# Mutating an antibody Fv against a bacterial CsbD-like domain-containing protein

Target: MNWDQAEGKWDQLKGEAQKQWGKLTGDDVEQAKGNREQLAGKLQERYGHSKEEAQREVDDWIARH

Starting Fv, numbered sequentially along each chain: VH: QVQLVQSGAEVKKPGSSVKVSCKASGGSLSDGNVSWVRQAPGQGLEWMGWIIPSEDRTNYAQKFQGRVIITADESSNTAYMELNSLKSEDTAVYYCAKRQWLKPKNGKGSYVLVIAIWGQGTMVTVSS VL: DIVLTQTPLSLPVSLGDQASISCRSSQSVPPGAPNGDLHWYLQKPGQSPKLLIYKASNRASGVPDRFSGSGSGTDFTLKISRVEAEDLGVYFCSQSFPGEGITFGAGTKLELK

The predicted pose of the binder on its target:
Amino acid sequence: MNWDQAEGKWDQLKGEAQKQWGKLTGDDVEQAKGNREQLAGKLQERYGHSKEEAQREVDDWIARH
Amino acid sequence: QVQLVQSGAEVKKPGSSVKVSCKASGGSLSDGNVSWVRQAPGQGLEWMGWIIPSEDRTNYAQKFQGRVIITADESSNTAYMELNSLKSEDTAVYYCAKRQWLKPKNGKGSYVLVIAIWGQGTMVTVSS
Amino acid sequence: DIVLTQTPLSLPVSLGDQASISCRSSQSVPPGAPNGDLHWYLQKPGQSPKLLIYKASNRASGVPDRFSGSGSGTDFTLKISRVEAEDLGVYFCSQSFPGEGITFGAGTKLELK
């Protein structure tokens, strides 16, 4: 799946994101709205990731869906 | 293949400061965060803080806020931890640590970041 | 503040025994995602900690299959099916919580009777 598809399907995907990233709050997941940069930004905040680490992780995850 | 090598043991007097170095080899220090963790003799592990060198962004444990300064020099691939106003209770082994990307064997290809790379430790003894 | 409570703090064993170590978190890692980033480390005397198990149940590279981890929510367990001499040392659980802090349990010393 690409990120444009993720934005259109976020209501279906956000439960999987919640399972994947247990440190994200429900509000974090809702605010991400299937947007790559928004979701990566939440990982930077909650996991102490660098921008590059967060982007790699979210890209790896979406590629598997 | 990332290895972390720390500076040598130090003996300090109360009220002084110590600065411990942590040099990375086999990979860039800038690829993520670097944590500092200490262990008093016979005690458990205590996280002090981390730095993201590429962003010069730090986070300190509340206990050490105001006494700890974590820095990095990307050109020398080295992180530093400075602890000020030393007390005898600061006697400990100080570790730097980095996360490694790990892939669960039974996972569906998702990588995770987990602290798995530790420096050898630096003993800091604070005594009168 | 998240507290990790390990039990027991000392676990005397004979070689070949099964060993079981508990780690309980004071909070579940956030609502809707009960699995924590719960990891296990072994520290031998004079050595740095070594990762054994990550994300509750995944063995790190080179870790023998006699080690297993389980649990979710607040309750996690590390088991050793047959203790060998090289398994002696102190076991720590570790969890990070929202806001990027890292918490360690106090440790469980696995030692000979």
């Amino acid at each position: 799946m690409n990120w444009d598809q993720a934005e259109g399907k976020w209501d279906q995907l956000k439960g999987e994101a919640q399972k994947q990233w247990g440190k994200l709050t429900g509000d974090d997941v809702e605010q991400a709205k299937g947007n790559r940069e928004q979701l990566a930004g939440k990982l930077q905040e909650r996991y102490g990731h660098s921008k590059e680490e967060a982007q790699r992780e979210v890209d790896d995850w979406i590629a598997r869906h | 293949q990332v290895q972390l090598v720390q500076s040598g043991a130090e003996v300090k007097k109360p009220g002084s400061s110590v600065k411990v170095s942590c040099k990375a080899s086999g990979g860039s220090l800038s690829d993520g965060n670097v944590s500092w963790v200490r262990q008093a003799p016979g005690q458990g592990l205590e996280w002090m803080g981390w730095i993201i060198p590429s962003e010069d962004r730090t986070n300190y444990a509340q206990k050490f806020q105001g006494r700890v300064i974590i820095t990095a020099d990307e050109s020398s691939n080295t992180a530093y931890m400075e602890l000020n106003s030393l007390k005898s209770e600061d006697t400990a082994v100080y570790y730097c640590a980095k996360r490694q990307w790990l892939k669960p064997k039974n996972g569906k290809g998702s990588y995770v970041l987990v602290i798995a790379i530790w420096g050898q430790g630096t003993m800091v003894t604070v005594s009168s | 503040d998240i507290v990790l409570t390990q039990t027991p703090l000392s676990l005397p064993v004979s070689l070949g025994d099964q060993a079981s170590i508990s780690c309980r978190s004071s909070q579940s890692v956030p609502p809707g995602a009960p699995n924590g980033d719960l990891h296990w480390y072994l520290q031998k005397p004079g050595q740095s900690p070594k990762l054994l198990i990550y994300k509750a149940s995944n063995r790190a590279s080179g870790v023998p299959d006699r080690f297993s981890g389980s649990g979710s929510g607040t309750d996690f367990t590390l088991k050793i099916s047959r203790v060998e001499a090289e398994d002696l040392g102190v076991y720590f659980c570790s969890q990070s919580f929202p806001g990027e802090g890292i918490t360690f349990g106090a440790g469980t010393k696995l030692e000979l009777k």

All structures and binding changes here come from computation, and none was measured in the lab.

## Heavy-chain E55R with light-chain V29I/G32K

Q: Is this mutant, altered in CDR-H2 and CDR-L1, worth synthesizing for tighter binding?

A: No, it is predicted to bind far worse, and no reliable pose emerges. In the starting design, heavy-chain Glu55 hydrogen-bonds to the backbone of target Lys51, while light-chain Val29 and Gly32 make no lasting contact. Arginine reverses the charge and cannot accept that bond, so E55R is a plausible culprit, though it is not tested alone.

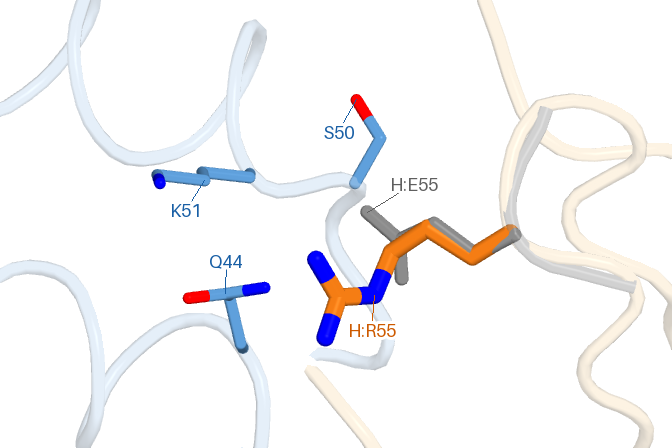
Heavy-chain E55R overlaid on the earlier pose, with the old side chain gray, the new one orange, and target Gln44, Ser50 and Lys51 blue. The close-ups each come from a single predicted structure, whose polar contacts are dashed; the text follows the consensus of the predictions, so the two can differ.

## Light-chain P98G

Q: True or false: P98G, in CDR-L3, would cost the binder some of its predicted binding.

A: False; it is predicted to gain binding and becomes the incumbent, the best design so far. Pro98 rests against target Lys23, whereas glycine makes no steady contact, and heavy-chain Lys108 also loses its backbone hydrogen bond to target Arg64. These losses do not explain the gain. Perhaps exchanging rigid proline for flexible glycine lets the loop settle more comfortably.

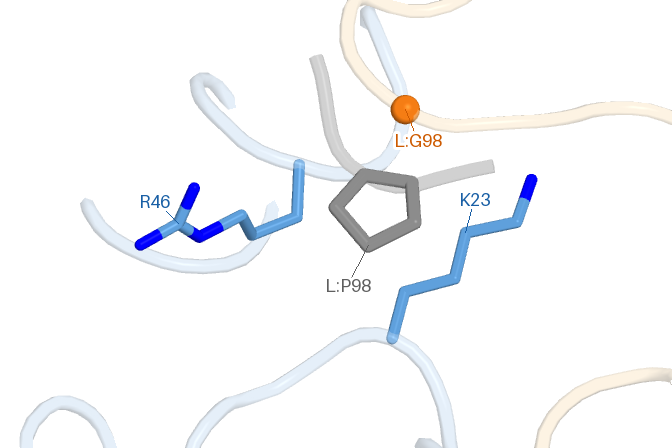
Light-chain P98G beside target Lys23 and Arg46.

## Light-chain P30D/F97L/G99A

Q: True or false: with these CDR-L1 and CDR-L3 mutations, predicted binding falls below the incumbent's.

A: False; it is predicted to bind far better, and all three mutations carry forward. Pro30 only grazes target Gly22, but Asp30 packs there and forms a salt bridge with target Lys23. Ala99 turns a glancing contact with target Arg46 into a hydrogen bond between backbones. Leu97, like the phenylalanine before it, hardly reaches the target. The new polar contacts plausibly help, but no single mutation can take the credit.

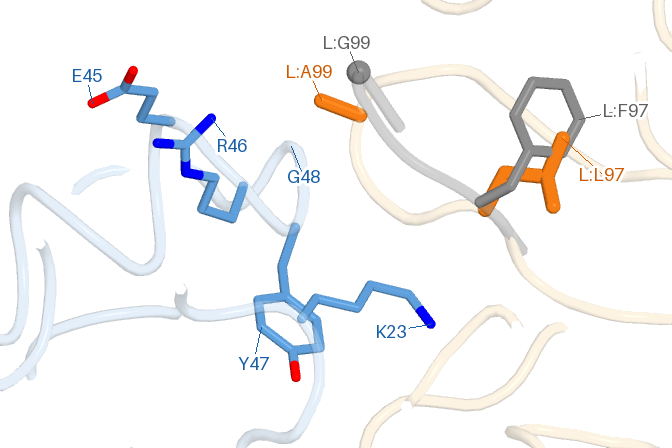
Light-chain G99A and F97L with target Lys23, Glu45, Arg46, Tyr47 and Gly48.

## Light-chain G32E

Q: Does G32E, in CDR-L1, merit synthesis if the goal is tighter binding?

A: Probably not; predicted binding looks unchanged, and the incumbent stays. Gly32 brushes target Gln18, Lys19 and Gly22. Glutamate lies against Gln18 without forming a salt bridge, and heavy-chain Ser110 gains a hydrogen bond to target Asp60. Extra contacts evidently need not add up to an advantage.

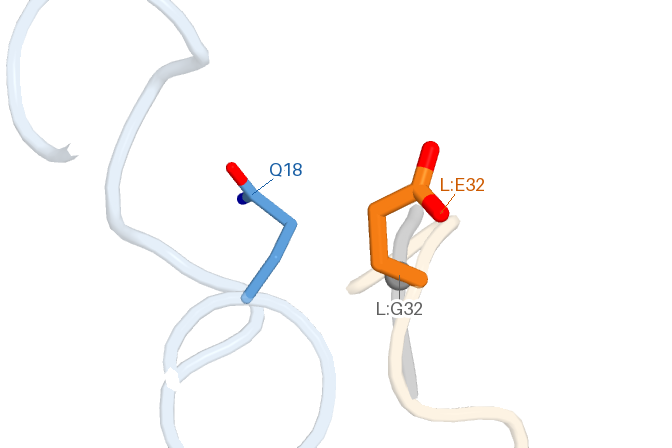
Light-chain G32E next to target Gln18.

## Heavy-chain R99M

Q: True or false: R99M, in CDR-H3, would sacrifice some predicted binding.

A: True, and the predicted loss is large, so arginine stays. Arg99 hydrogen-bonds to target His49 and the Tyr47 backbone and forms a salt bridge with Glu53. Uncharged methionine replaces none of this. Heavy-chain Asp31, Tyr111 and Leu113 also lose contacts, while Gly109 and Ser110 find new ones at target Gln20, and Ser110 at Tyr47. The rearrangement suggests that arginine's charged, hydrogen-donating tip anchors the pose.

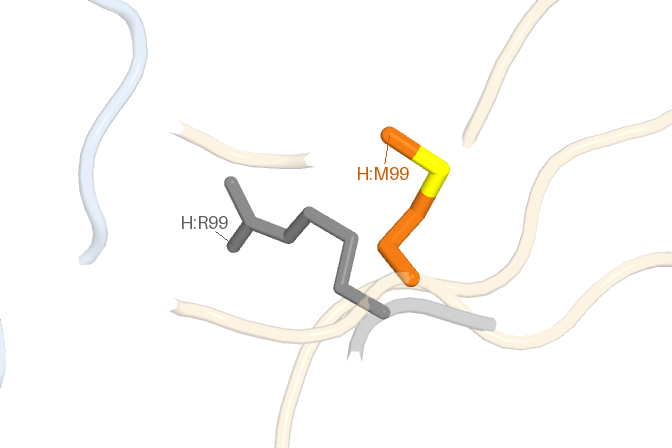
Heavy-chain R99M, with the old binder laid onto the new pose and no target residue close enough to draw.

## Heavy-chain I52Y/R57E/L113N

Q: True or false: with these CDR-H2 and CDR-H3 mutations, the binder is no longer expected to match the incumbent.

A: True, it is predicted to bind far less well, has no trustworthy pose, and is dropped. In the incumbent, Ile52 packs against target Ser50, Arg57 hydrogen-bonds to the backbone of target His49, and Leu113 covers target His49 and Glu53. Added bulk, a reversed charge and a lost hydrophobic surface all land on one patch, and any could be responsible.

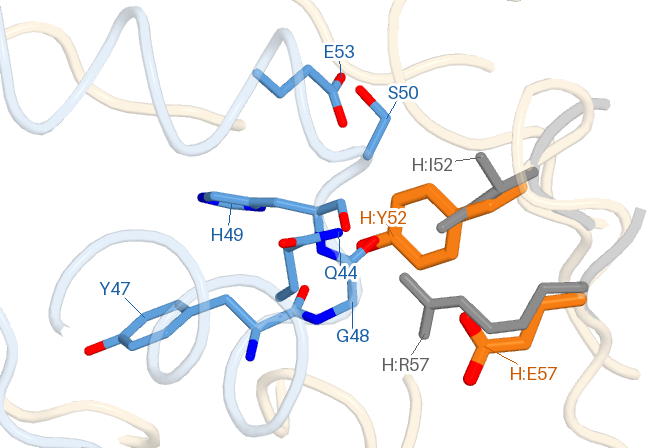
Heavy-chain I52Y and R57E overlaid on the earlier pose, near target Gln44, Tyr47, Gly48, His49, Ser50 and Glu53.

## Heavy-chain G32Y with light-chain D37E/L97D

Q: Is this mutant of CDR-H1, CDR-L1 and CDR-L3 worth making for tighter binding?

A: No, it is predicted to bind worse, and the incumbent stands. Heavy-chain Tyr32 packs on target Glu53, which glycine merely skims, and its neighbours Asp31 and Asn33 gain contacts. However, light-chain Asp37 packs and forms a salt bridge with target Lys23, and the longer Glu37 does neither. Light-chain Asp97 remains marginal, as leucine is. The broken salt bridge may outweigh the gains, though the mutations cannot be separated.

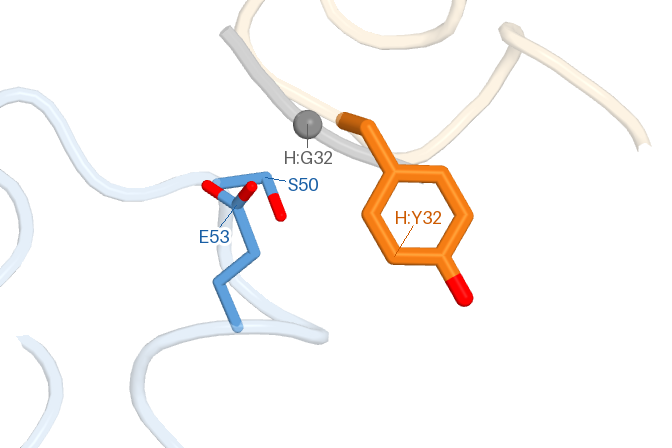
Heavy-chain G32Y with target Ser50 and Glu53.

## Light-chain G32L

Q: True or false: G32L, in CDR-L1, would weaken predicted binding.

A: False; predicted binding is retained, and glycine stays. Leucine replaces glycine's faint contacts with packing against target Gln18, just as glutamate does. Similar results from an acidic and a hydrophobic side chain suggest that this spot contributes little.

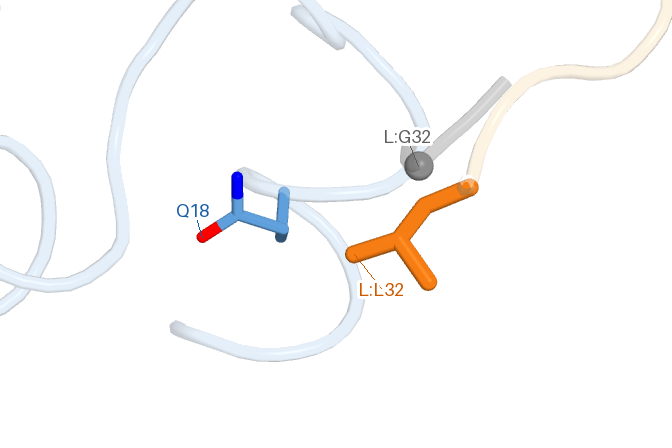
Light-chain G32L next to target Gln18.

## Light-chain A99M

Q: True or false: with A99M, in CDR-L3, the binder is expected to hold the target less well than the incumbent does.

A: True, it is predicted to bind far less well, so alanine stays. Methionine packs against target Glu45 and Arg46, but alanine's backbone hydrogen bond to Arg46 disappears, as does the bond from heavy-chain Asp31's backbone to target Ser50. A long side chain probably holds the backbones apart where a small one lets them meet.

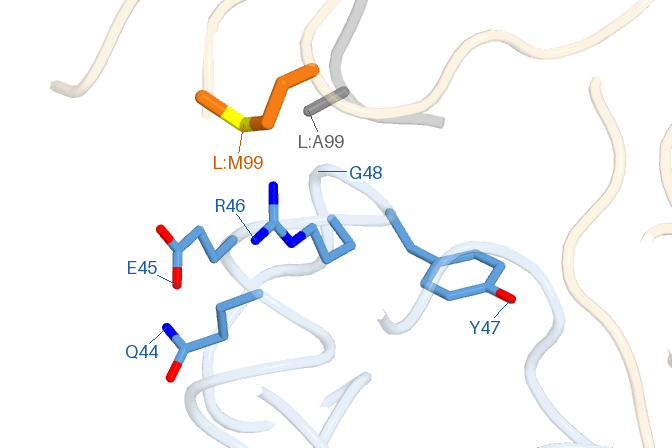
Light-chain A99M with target Gln44, Glu45, Arg46, Tyr47 and Gly48.

## Heavy-chain G32S

Q: Would G32S, in CDR-H1, be worth synthesizing for tighter binding?

A: Yes, likely worth it: it is predicted to bind better and becomes the incumbent. Glycine skims target Ser50 and Glu53, and serine skims only Glu53, so direct contact does not explain the gain. Neighbouring heavy-chain Asp31 now packs against target Glu52, hinting that serine shifts or steadies the loop. That same packing appears in the weaker G32Y-containing mutant, so it is no guarantee.

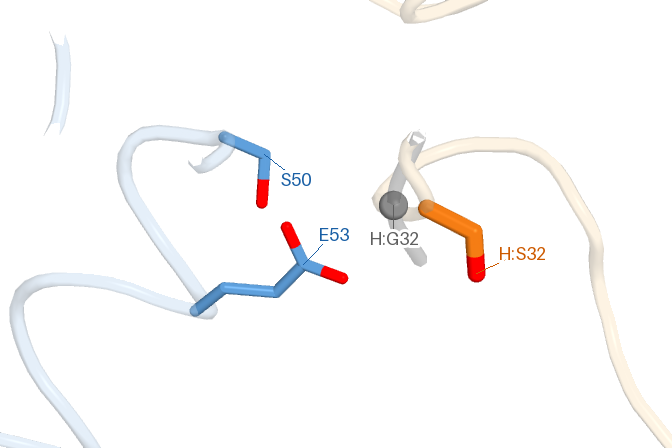
Heavy-chain G32S with target Ser50 and Glu53.

## Heavy-chain I52V

Q: True or false: I52V, in CDR-H2, would give up some predicted binding.

A: False; predicted binding holds level, and isoleucine stays. Valine is one carbon smaller but still sits against target Ser50. Heavy-chain Glu55 trades packing on Ser50 for a hydrogen bond to target Gln44, and light-chain Ala99 gains packing on target Arg46. Either branched hydrophobic residue seems sufficient.

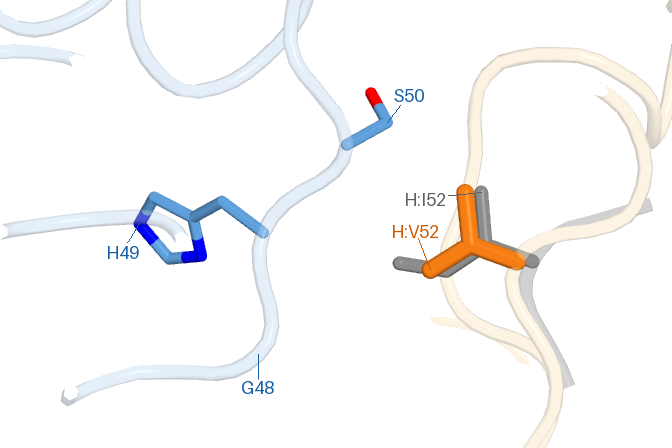
Heavy-chain I52V with target Gly48, His49 and Ser50.

## Heavy-chain D31N

Q: True or false: with D31N, in CDR-H1, predicted binding no longer equals the incumbent's.

A: False; it is predicted to bind just as well, and the incumbent remains. Asparagine keeps aspartate's backbone hydrogen bond to target Ser50 and its packing against target Glu52, while removing a negative charge close to that glutamate. The apparent repulsion probably costs little, perhaps because water screens it.

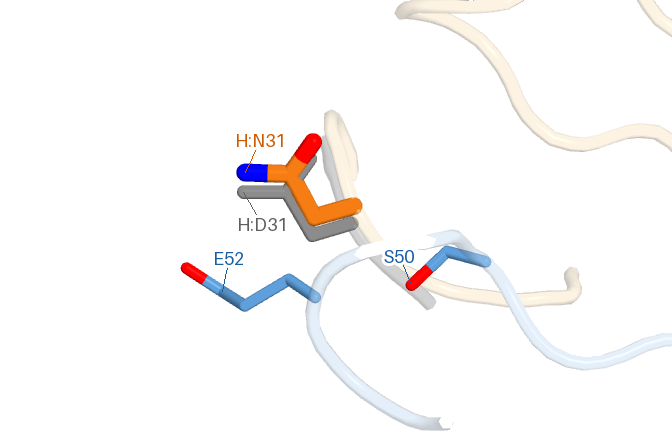
Heavy-chain D31N with target Ser50 and Glu52.

## Heavy-chain S32Q/L113F with light-chain G98T

Q: Is this mutant of CDR-H1, CDR-H3 and CDR-L3 a good candidate to synthesize?

A: No, it is predicted to bind worse and is set aside. Heavy-chain Gln32 barely reaches target Glu53, like serine, and Phe113 covers target His49 and Glu53, like leucine. Heavy-chain Trp101 shifts its packing from target Glu53 to Asp60. Light-chain Thr98 presses on target Lys23, which glycine only brushes, and light-chain Asp30 and Asp37 both lose their salt bridges to that lysine. Threonine may displace it, which would fit the benefit of P98G, but this mutant cannot establish that.

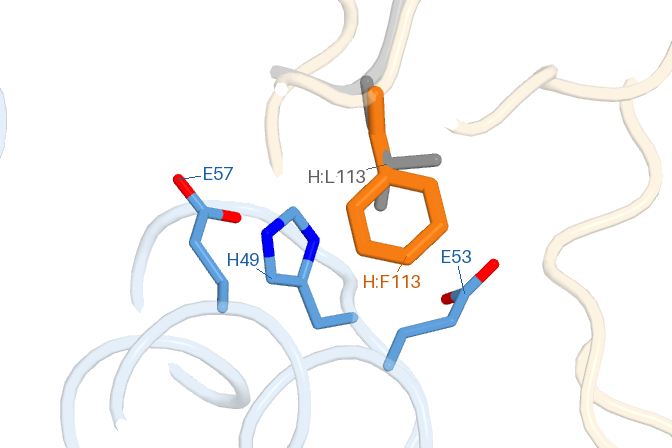
Heavy-chain L113F with target His49, Glu53 and Glu57.

## Heavy-chain Q100E

Q: True or false: Q100E, in CDR-H3, would cost some predicted binding.

A: False; predicted binding is retained, and glutamine stays. Although the position lies between heavy-chain Arg99 and Trp101, neither side chain tried here engages the target steadily. The added charge apparently has nothing to act on.

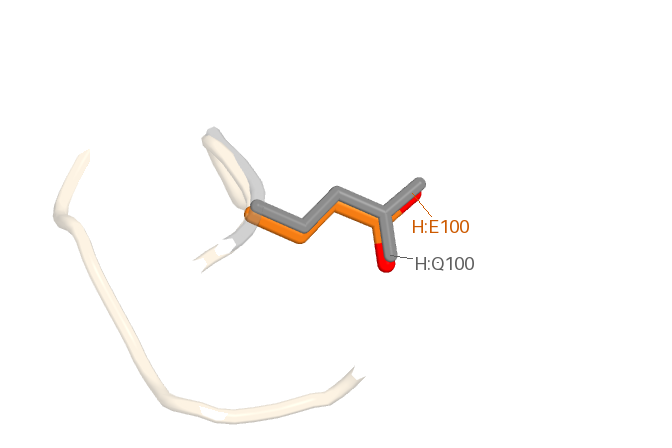
Heavy-chain Q100E, with no target residue near enough to draw.

## Light-chain G32E on the heavy-chain G32S background

Q: True or false: on this background, G32E in CDR-L1 is expected to bind less well than the incumbent.

A: False; it is predicted to bind just as well, and is not kept. Glycine grazes target Gln18 and Lys19, and glutamate again settles against Gln18. The repeat supports the idea that this contact matters little.

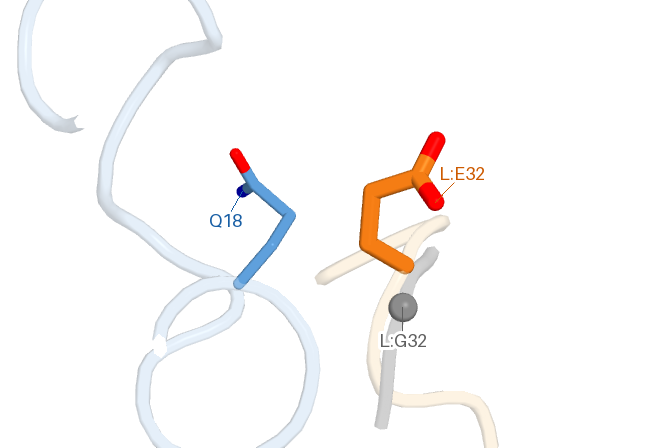
Light-chain G32E beside target Gln18.

## Heavy-chain S110W

Q: Is S110W, in CDR-H3, worth synthesizing for a tighter grip?

A: Probably not; predicted binding looks unchanged, so serine stays. Serine lightly touches target Gln20, Asp60, Trp61 and Arg64, while tryptophan packs on Asp60 and Arg64. Laying a large ring over charged helix residues may bury little hydrophobic surface.

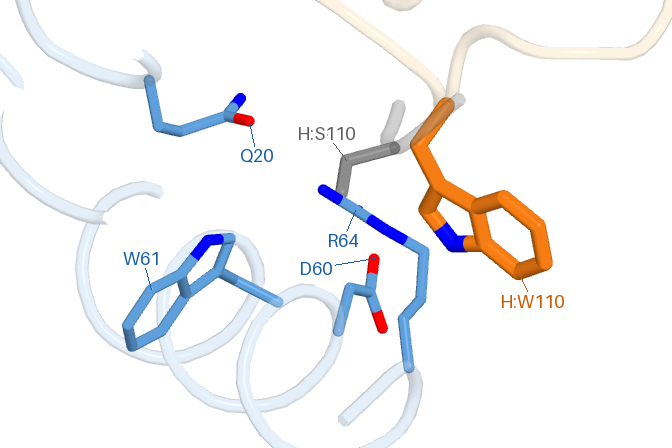
Heavy-chain S110W with target Gln20, Asp60, Trp61 and Arg64.

## Heavy-chain Y111R

Q: True or false: Y111R, in CDR-H3, would reduce predicted binding.

A: False; predicted binding is preserved, and the incumbent keeps its place. Tyr111 hydrogen-bonds to target Asp60 through its own backbone. Arginine instead makes a salt bridge with Asp60, but brings positive charge close to target Arg56. The gains and losses may cancel.

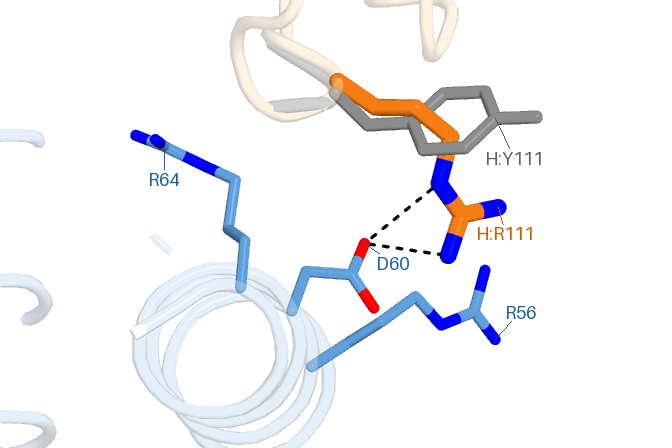
Heavy-chain Y111R with target Arg56, Asp60 and Arg64.

## Heavy-chain R99G with light-chain D30E/S96I

Q: True or false: with these CDR-H3, CDR-L1 and CDR-L3 mutations, predicted binding falls short of the incumbent's.

A: True, it is predicted to bind far less well, yields no dependable pose, and is discarded. Glycine removes the heavy-chain Arg99 side chain that bonds to target Tyr47 and His49. Glutamate lengthens light-chain Asp30, which meets target Gly22 and Lys23, and isoleucine adds bulk at light-chain Ser96, whose backbone bonds to Lys23. R99M makes the missing arginine a strong suspect, though the other mutations may contribute.

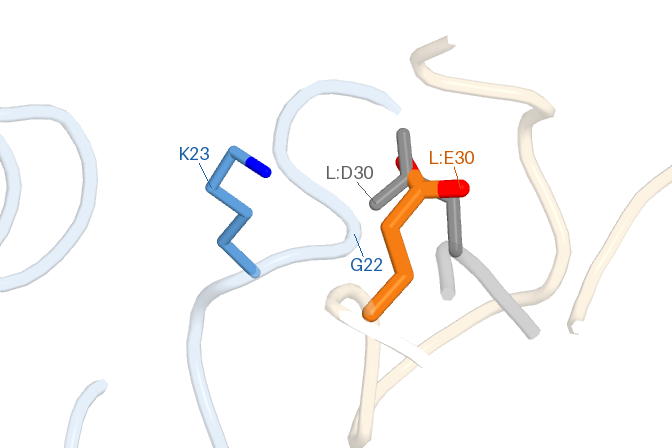
Light-chain D30E with target Gly22 and Lys23.

## The final design

The best design overall carries heavy-chain G32S and light-chain P30D/F97L/P98G/G99A. It is predicted to bind far better than the starting Fv, with a confidently modelled interface.

Final sequence: VH: QVQLVQSGAEVKKPGSSVKVSCKASGGSLSDSNVSWVRQAPGQGLEWMGWIIPSEDRTNYAQKFQGRVIITADESSNTAYMELNSLKSEDTAVYYCAKRQWLKPKNGKGSYVLVIAIWGQGTMVTVSS VL: DIVLTQTPLSLPVSLGDQASISCRSSQSVDPGAPNGDLHWYLQKPGQSPKLLIYKASNRASGVPDRFSGSGSGTDFTLKISRVEAEDLGVYFCSQSLGAEGITFGAGTKLELK

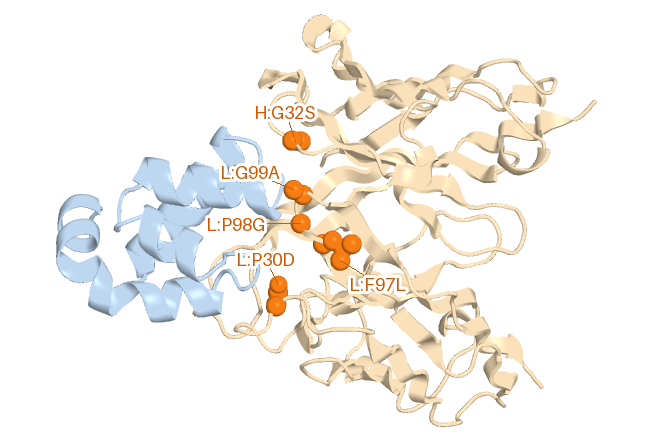
The whole final complex, with the target pale blue, the binder pale orange, and side chains that differ from the start as orange spheres.

## What this target wants from a binder

The predictions favor a polar grip on the target's Gly48–Ser50 loop and its flanking helices. Heavy-chain Arg99 has the clearest support, bonding to target Tyr47 and His49. Around it, heavy-chain Asn33, Glu55 and Arg57 hydrogen-bond to the target's backbone, while Trp50, Trp101, Leu113 and isoleucine or valine at 52 supply packing. Serine is preferred to glycine at heavy-chain 32.

At target Lys23, the predictions favor short acidic side chains at light-chain 30 and 37, although neither is tested alone. They also favor small CDR-L3 residues: glycine at 98, and alanine at 99, where the backbone meets target Arg46.

The changes to avoid are removing heavy-chain Arg99, enlarging light-chain Ala99, and probably reversing CDR-H2 charges or disturbing the Lys23 salt bridges. The single mutations tried at light-chain 32 and heavy-chain 31, 100, 110 and 111 leave predicted binding about the same, even when they add contacts.